Student: The target is a MerR family transcriptional regulator from Morganellaceae.

Target sequence: MKIGDVSNLFKIPRETIRFYEKEGLMLAPNRGANNYRSYSEKHIERLRFIKNCRNFNMSHREIKKLLELVDNEKDDCELVEEVILRHLLMVRENIRKLTRLEKELMQLQDHSAEIEINDKCGIIKNLLSKEI

Starting minibinder sequence: NDEDLTPEERARKAAVMELAREGLSLIRKNIPEDDEDGEDRAFDALLAAVRKEPGFSPDDFDEVALQ

The predicted pose of the binder on its target:
């Protein structure tokens, strides 16, 4: 398969496939006639793994760690679970931050309702005053 | 972590990612899809330019490329 075929198959830009190669996540492609990139089943399996990890919002660094474990046949459950746990902790922290933001927006909304009687936009006043 | 960035650091990051977005757009617009060598050279030049900047993030670049 050429880079355009792989791009269409996974619905990701050719530049993203090139970037994964430059980042060391994707295997170097085979080179065919006129130095065009050629991708085998091994490359397709690798890219599927990378894409699935990115769909979980795993970073390039985390994916590289998993790939190193798989490539060196050191992918026992304990080592893999450590990478997943670190990622899960990061996801939980992001949830905590978003929960905090939701609460702040709800307070803006509640405060605006209290001020609405005065014929003023309380949301704008609070944003100007930085009291939230 | 992006949250630990000062406003100045956050502005630099935004500027670097915008430069990356503009560069990718130019490659897509000006280099034929069947010119892989041309795309490779242009992509390598763009990546070299943005990768050195303190605000560059591989994870964010991945998302910029999707747009």
């Amino acid at each position: 398969m050429k880079i355009g075929d792989v791009s269409n198959l996974f619905k990701i830009p050719r530049e993203t496939i090139r970037f994964y190669e430059k980042e060391g996540l994707m295997l170097a492609p085979n080179r065919g006639a006129n130095n065009y990139r050629s991708y085998s089943e091994k490359h397709i399996e690798r890219l599927r793994f990378i894409k699935n990890c990115r769909n979980f919002n795993m970073s390039h660094r985390e994916i590289k760690k998993l790939l190193e474990l798989v490539d060196n046949e050191k992918d026992d459950c304990e080592l893999v679970e450590e990478v997943i746990l670190r990622h899960l902790l990061m996801v939980r922290e992001n949830i905590r931050k978003l929960t905090r933001l939701e609460k702040e927006l709800m307070q803006l909304q509640d405060h605006s309702a209290e001020i609405e009687i005065n014929d003023k936009c309380g949301i704008i006043k609070n944003l100007l005053s930085k009291e939230i | 972590n992006d949250e630990d960035l000062t406003p100045e650091e956050r502005a630099r990051k935004a500027a670097v990612m915008e430069l990356a977005r503009e560069g990718l757009s130019l490659i897509r617009k000006n280099i034929p899809e069947d010119d892989e060598d041309g795309e490779d050279r242009a992509f390598d030049a763009l990546l070299a330019a943005v990768r050195k900047e303190p605000g560059f993030s591989p994870d964010d670049f991945d998302e910029v490329a999707l747009q």

Tutor: Every structure and binding effect here is a computed prediction, not a measurement.

Student: How does D44W in the binder change predicted affinity for the target?

Tutor: D44, in helix 2, forms a salt bridge with target K22, and the mutation is predicted to lower affinity. Tryptophan rests against target R18 and K22, but the bridge goes, as does binder R51's hydrogen bond to the K22 backbone. Packing seems a poor substitute for those polar links.

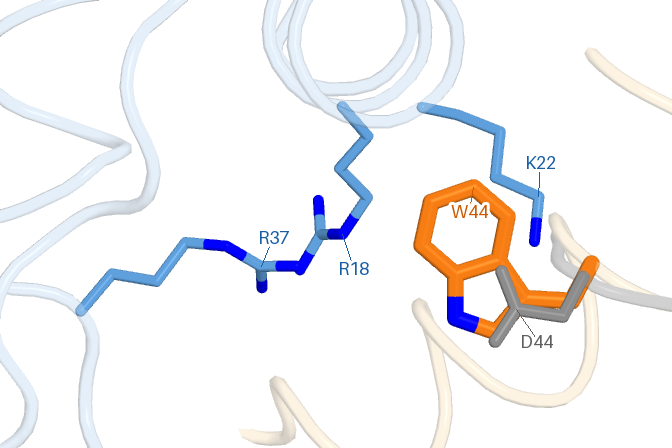
D44W near target R18, K22 and R37, with the old side chain gray, the new one orange and target residues blue. Each close-up shows one of several predicted models, with close polar atoms joined by dashes; a bond that most other predictions lack is treated as absent in the text.

Student: Does P58Q strengthen the binder's modelled hold?

Tutor: P58, in helix 3, nestles against target F19, E23 and H60. Predicted binding gets far weaker, and no reliable bound arrangement emerges. Proline's rigid ring may both fit this patch and shape the start of the helix.

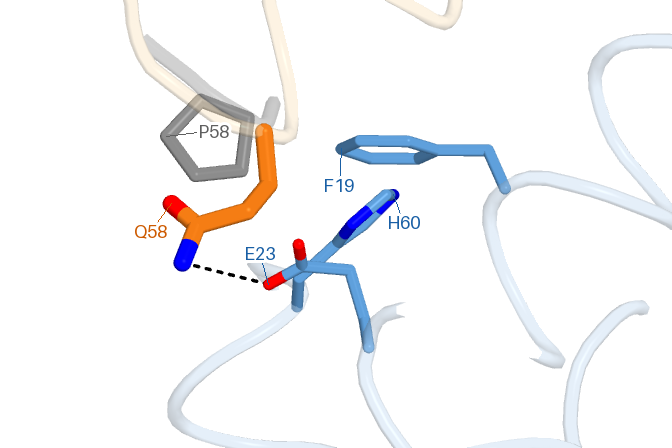
P58Q beside target F19, E23 and H60.

Student: What would you anticipate from E39V?

Tutor: E39, in helix 2, makes salt bridges with target R14 and R18. Essentially no change in binding is predicted. Valine still touches R18, and binder F43 adds contact with target K22. These two bridges therefore look dispensable, though the starting design remains the best design so far.

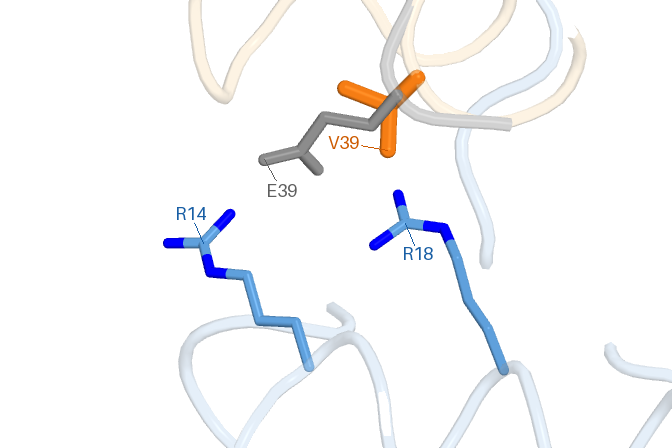
E39V with target R14 and R18.

Student: If we swap in E33D+E39A+D59A+A65E, is the binder predicted to hold on differently?

Tutor: Loop residue E33 pairs with target R14, and E39 with R14 and R18. In helix 3, D59 engages target R54, S59 and H60, while A65 grazes target P13 and T16. The variant is predicted to lose much of its hold and has no dependable placement. Disturbing several salt bridges together may be responsible.

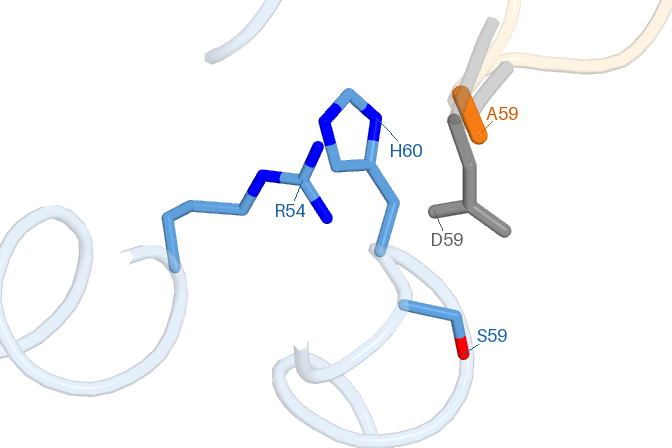
D59A with target R54, S59 and H60.

Student: Briefly, R28L+D34Q+F43E+F61G and predicted binding?

Tutor: R28, in helix 1, pairs with target E15, and loop residue D34 has a backbone hydrogen bond to target Y36. F43 in helix 2 and F61 in helix 3 both lean on target F19. Modelled binding is severely impaired, leaving the complex uncertain. Losing two aromatic rings around F19 is one plausible cause.

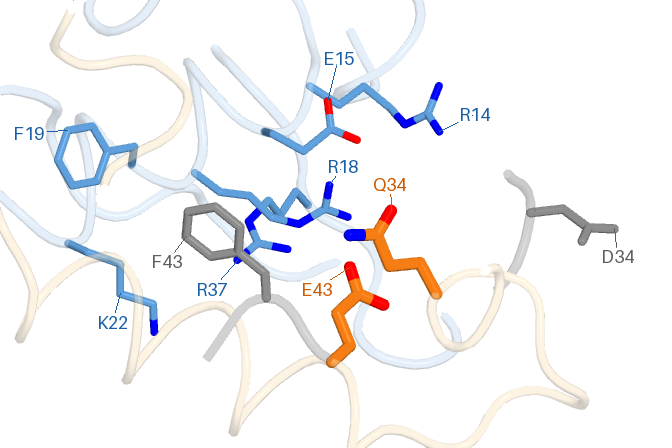
F43E and D34Q, overlaid on the earlier design's pose, near target R14, E15, R18 and F19.

Student: Might the D62E variant be expected to bind more poorly?

Tutor: D62, in helix 3, hydrogen-bonds to target Y20 and H60 and forms a salt bridge with R54. The variant is expected to bind better, and becomes the best design so far. Glutamate keeps those links and reaches target T16, while binder E63 gains a bridge to R54. The extra methylene probably lets the acid meet its partners more comfortably.

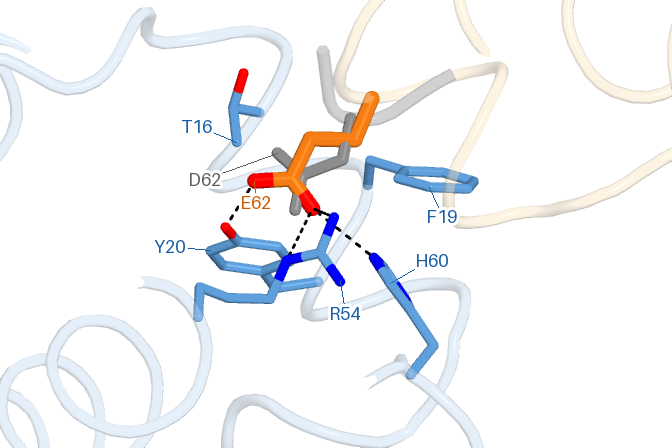
D62E among target T16, F19, Y20, R54 and H60.

Student: With D62E carried forward, how does A20S+D37A+E39Q+A45E change computed affinity?

Tutor: A20 in helix 1 and A45 in helix 2 have no lasting target contact. D37, also in helix 2, hydrogen-bonds to target N35, and E39 bridges target R14 and R18. Predicted affinity rises, making this the best design so far. A37 loses the hydrogen bond and Q39 only brushes target E15 and R18, while binder E62 adds packing against target F19 and R54. The contacts don't clearly explain the gain, and no single mutation can take credit.

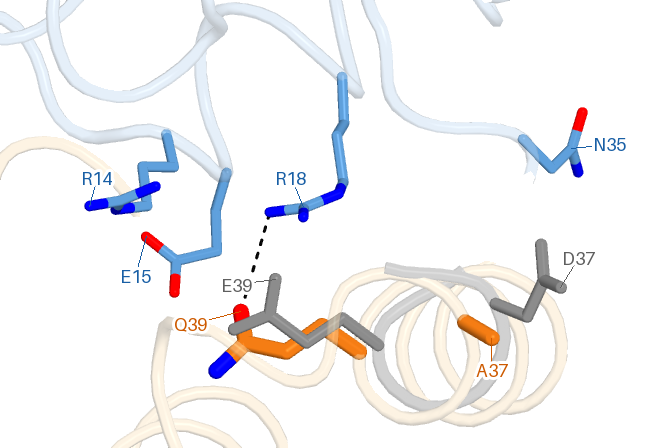
E39Q and D37A near target R14, E15, R18 and N35.

Student: Keeping those four too, does D34R+L47F+R51K+F56I strengthen modelled binding?

Tutor: D34 has its backbone bond to target Y36. In helix 2, L47 lies against target F19 and K22, while R51 bonds to the K22 backbone and pairs with target E23. Loop residue F56 also touches F19. Predicted binding weakens. R34 and F47 preserve their positions' contacts, but K51 hardly reaches E23 and I56 leaves F19, which may explain the decline.

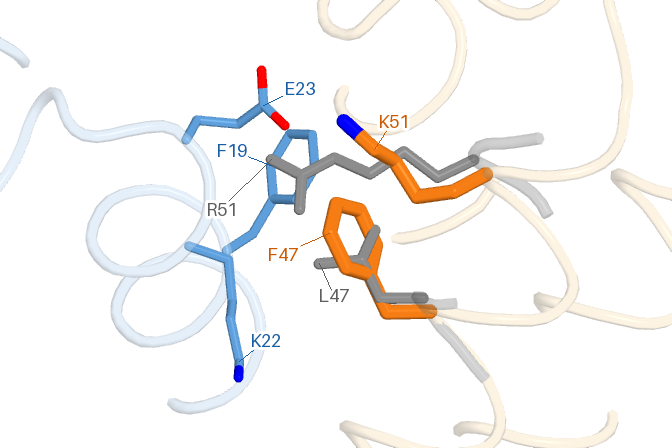
L47F and R51K beside target F19, K22 and E23.

Student: What would you anticipate from F43E alone?

Tutor: F43 lies across target E15, R18 and F19. A large decline in binding is predicted. Glutamate gains a salt bridge with R18 but abandons E15 and F19, and binder D40 loses its own bridge to R18. Despite the nearby arginine, this site appears to need a broad nonpolar surface.

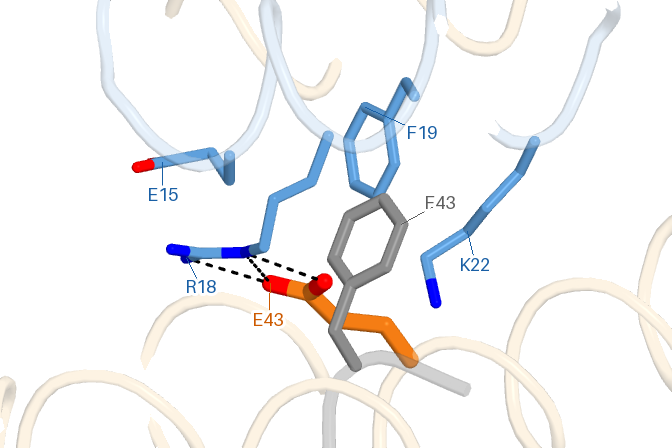
F43E with target E15, R18, F19 and K22.

Student: Is F43Y+E62P+A65Q+L66F expected to hold on any differently?

Tutor: F43 covers target E15, R18 and F19, and E62 bonds to target Y20, R54 and H60. A65 and its helix 3 neighbor L66 skim target P13 and T16. The predicted hold is far weaker, with no trustworthy binding geometry. Proline removes E62's polar group and may distort the helix, although the other mutations could contribute.

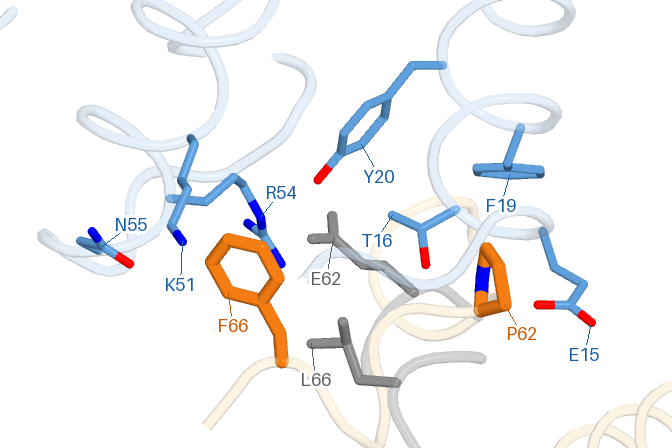
E62P and L66F near target T16, F19, Y20 and R54.

Student: In short, what does E33A+F43M+E62P+L66M do to predicted binding?

Tutor: E33 pairs with target R14, while F43, E62 and L66 sit as just described. Computed binding is greatly impaired. M43 and P62 still touch target F19, and M66 meets target P13, but the salt bridges from positions 33 and 62 vanish, along with E62's hydrogen bonds. Nonpolar contact apparently cannot make up for them.

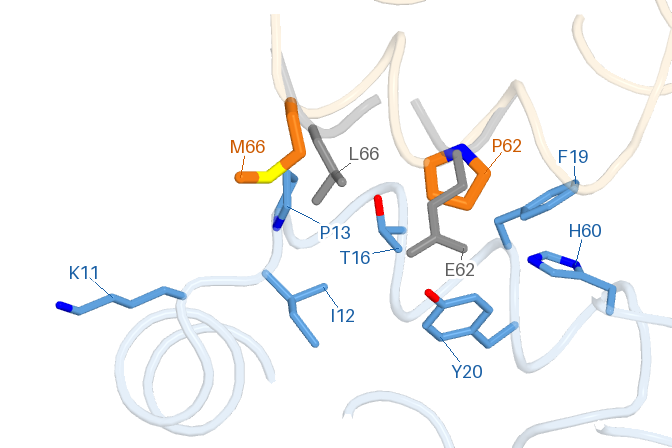
E62P and L66M near target P13, T16, F19, Y20 and H60.

Student: Might E33T+D40A+E62K+A65L be predicted to bind more poorly?

Tutor: The three acids all pair with target arginines: E33 with R14, helix 2's D40 with R18 and R37, and E62 with R54. A65 makes only glancing contact. Much poorer binding is expected, and the binder finds no convincing position. Removing those acids and putting lysine near R54 probably spoils the charge match.

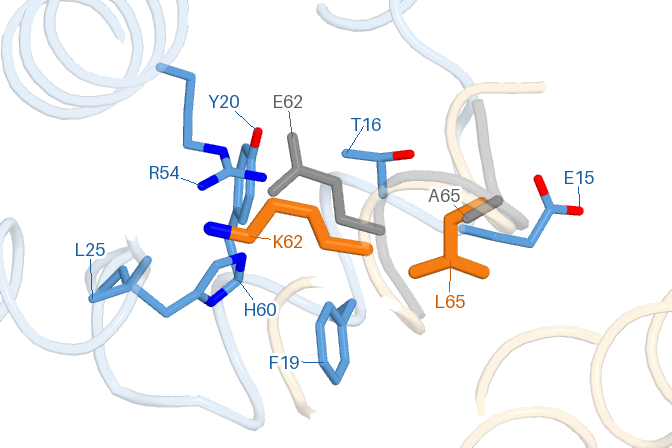
E62K and A65L, overlaid on the earlier design's pose, near target T16, Y20, R54 and H60.

Student: How does R28H+L47H+R51Q+F61L change modelled affinity?

Tutor: R28 and R51 pair with target E15 and E23 respectively, while L47 and F61 flank target F19. Predicted affinity falls sharply. H28 hydrogen-bonds to E15 and H47 to E23, but both salt bridges are gone. L61 stays on F19, whereas binder F56 slips off. Neutral hydrogen bonds may serve these target acids less well than arginines do.

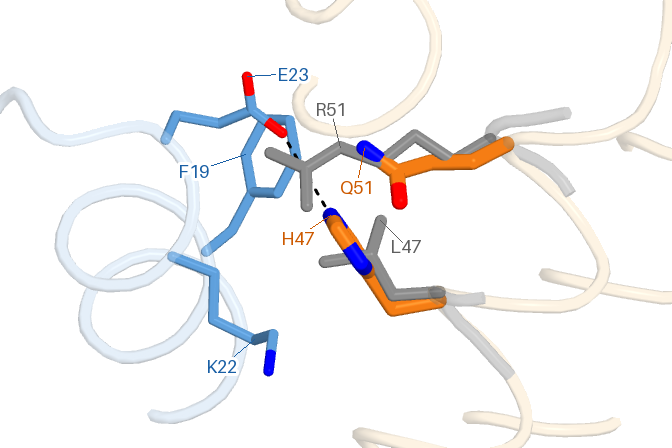
L47H and R51Q with target F19, K22 and E23.

Student: Is E62F expected to strengthen the hold?

Tutor: E62 touches target T16 and F19 besides bonding to Y20, R54 and H60. Predicted binding gets far weaker. The ring makes broad contact, extending to target L25 and I63, but loses the hydrogen bonds and salt bridge, and binder F56 and P58 come away from F19. Its bulk probably disturbs neighboring packing while leaving polar partners unsatisfied.

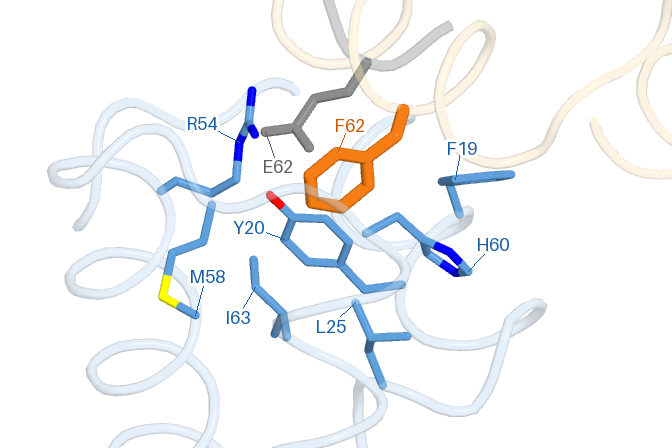
E62F among target F19, Y20, L25, R54, H60 and I63.

Student: What outcome would you anticipate for E3D+F56L+P58A+A65G?

Tutor: E3, in the opening loop, pairs with target K97. F56 and P58 meet target F19, P58 also contacts E23 and H60, and A65 skims the target's surface. A decline in binding is predicted. D3 keeps its bridge, but L56 loses F19 and A58 loses E23. Reduced packing, perhaps with a more flexible helix 3, could account for it.

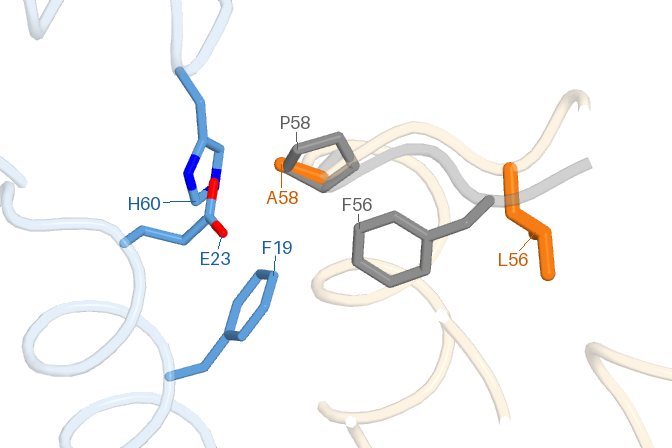
P58A and F56L beside target F19, E23 and H60.

Student: If we swap in E33D+D34E+E36K+Q39A, does the predicted hold change?

Tutor: E33 pairs with target R14, and D34 bonds to target Y36. In helix 2, E36 rests on Y36 and hydrogen-bonds to the target's R37 backbone, while Q39 makes only light contact. The modelled hold is much weaker, with no well-defined complex. Lysine may be repelled by this arginine-rich patch, but its effect isn't isolated.

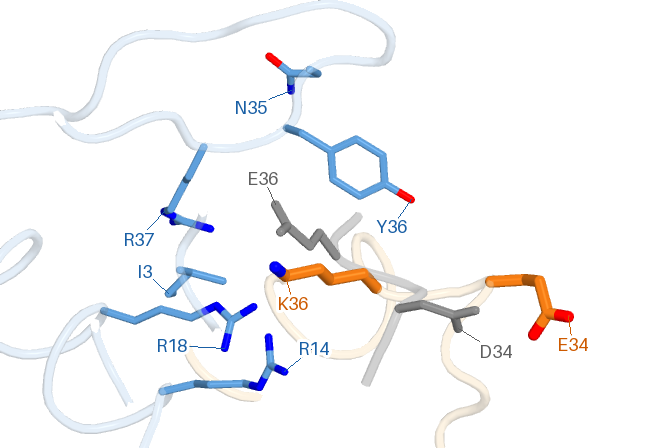
E36K and D34E, overlaid on the earlier design's pose, near target R14, R18, Y36 and R37.

Student: Briefly, D59S and computed binding?

Tutor: D59 pairs with target R54, touches target S59 and hydrogen-bonds to the backbone of target H60. The mutation is predicted to impair binding. The new serine makes no persistent contact, and binder E62 loses target T16. A short, neutral side chain seems unable to do the acid's job.

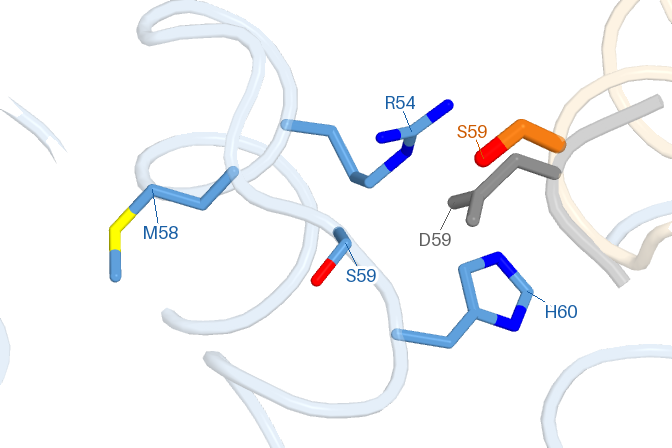
Binder D59S near target R54, M58, S59 and H60.

Student: Might E3D+P58E+A65D+L66V be expected to bind more poorly?

Tutor: E3 pairs with target K97, P58 fits against target F19, E23 and H60, and A65 and L66 brush target P13 and T16. Poorer binding is expected. E58 keeps the packing but brings negative charge close to E23, D3 scarcely reaches K97, and D65 and V66 lose touch. Repulsion may contribute, though the contacts don't explain why the earlier P58Q costs more.

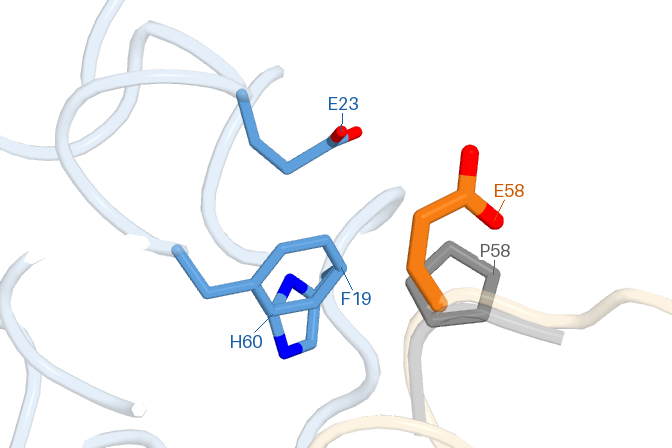
P58E with target F19, E23 and H60.

Student: How does E62Q change computed affinity?

Tutor: E62 hydrogen-bonds to target Y20 and H60 and pairs with R54. Predicted affinity drops. Glutamine, nearly the same size, keeps the hydrogen bonds but loses the salt bridge, suggesting that the charge itself matters.

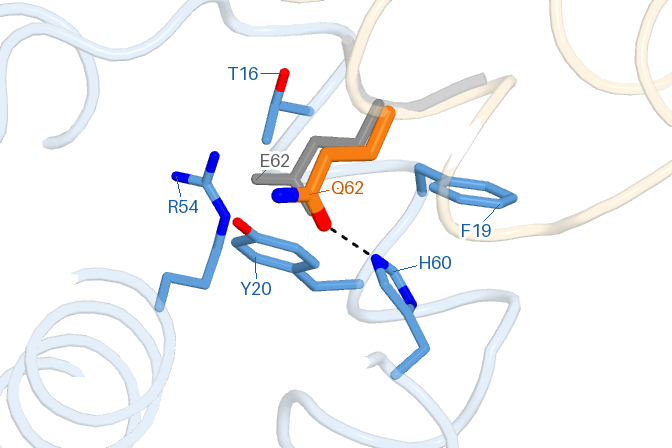
E62Q among target T16, F19, Y20, R54 and H60.

Student: Which design is best overall?

Tutor: The one carrying A20S+D37A+E39Q+A45E+D62E, which is predicted to bind far better than the start and has a confidently modelled interface.

Final sequence: NDEDLTPEERARKAAVMELSREGLSLIRKNIPEDDEAGQDRAFDELLAAVRKEPGFSPDDFEEVALQ

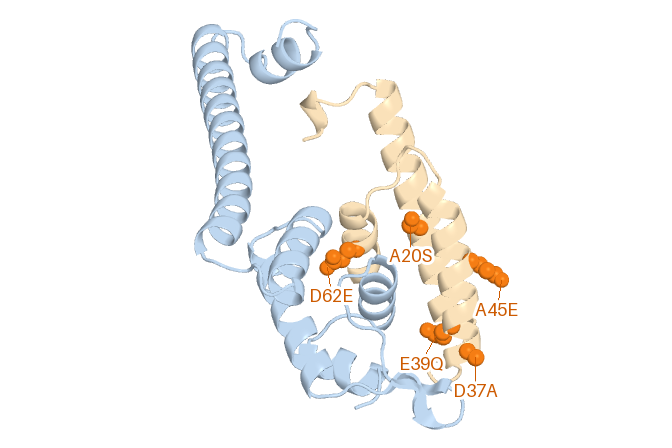
The final complex, with the target pale blue, the binder pale orange and side chains that differ from the start as orange spheres.

Student: What does this target want from a binder?

Tutor: The predictions favor nonpolar packing around target F19, supplied by binder F43, L47, F56, P58 and F61. Single mutations support phenylalanine at 43 and proline at 58, while evidence for the others comes from combined changes.

Around that patch, they favor matching charges. Glutamate is the preferred residue among those tried at binder position 62, where it meets target Y20, R54 and H60. Aspartates at 59 and 44 serve target R54 and K22. Less directly, the predictions support binder acids at 33, 36 and 40 facing the target's R14, R18 and R37 region, and binder arginines at 28 and 51 facing target E15 and E23. Binder position 39 appears not to need its charge.

They argue against stripping packing from target F19, placing lysine near the target's arginines, putting proline at binder position 62, or trading the acids at 44 and 62 for aromatic rings, even when those rings touch more of the target.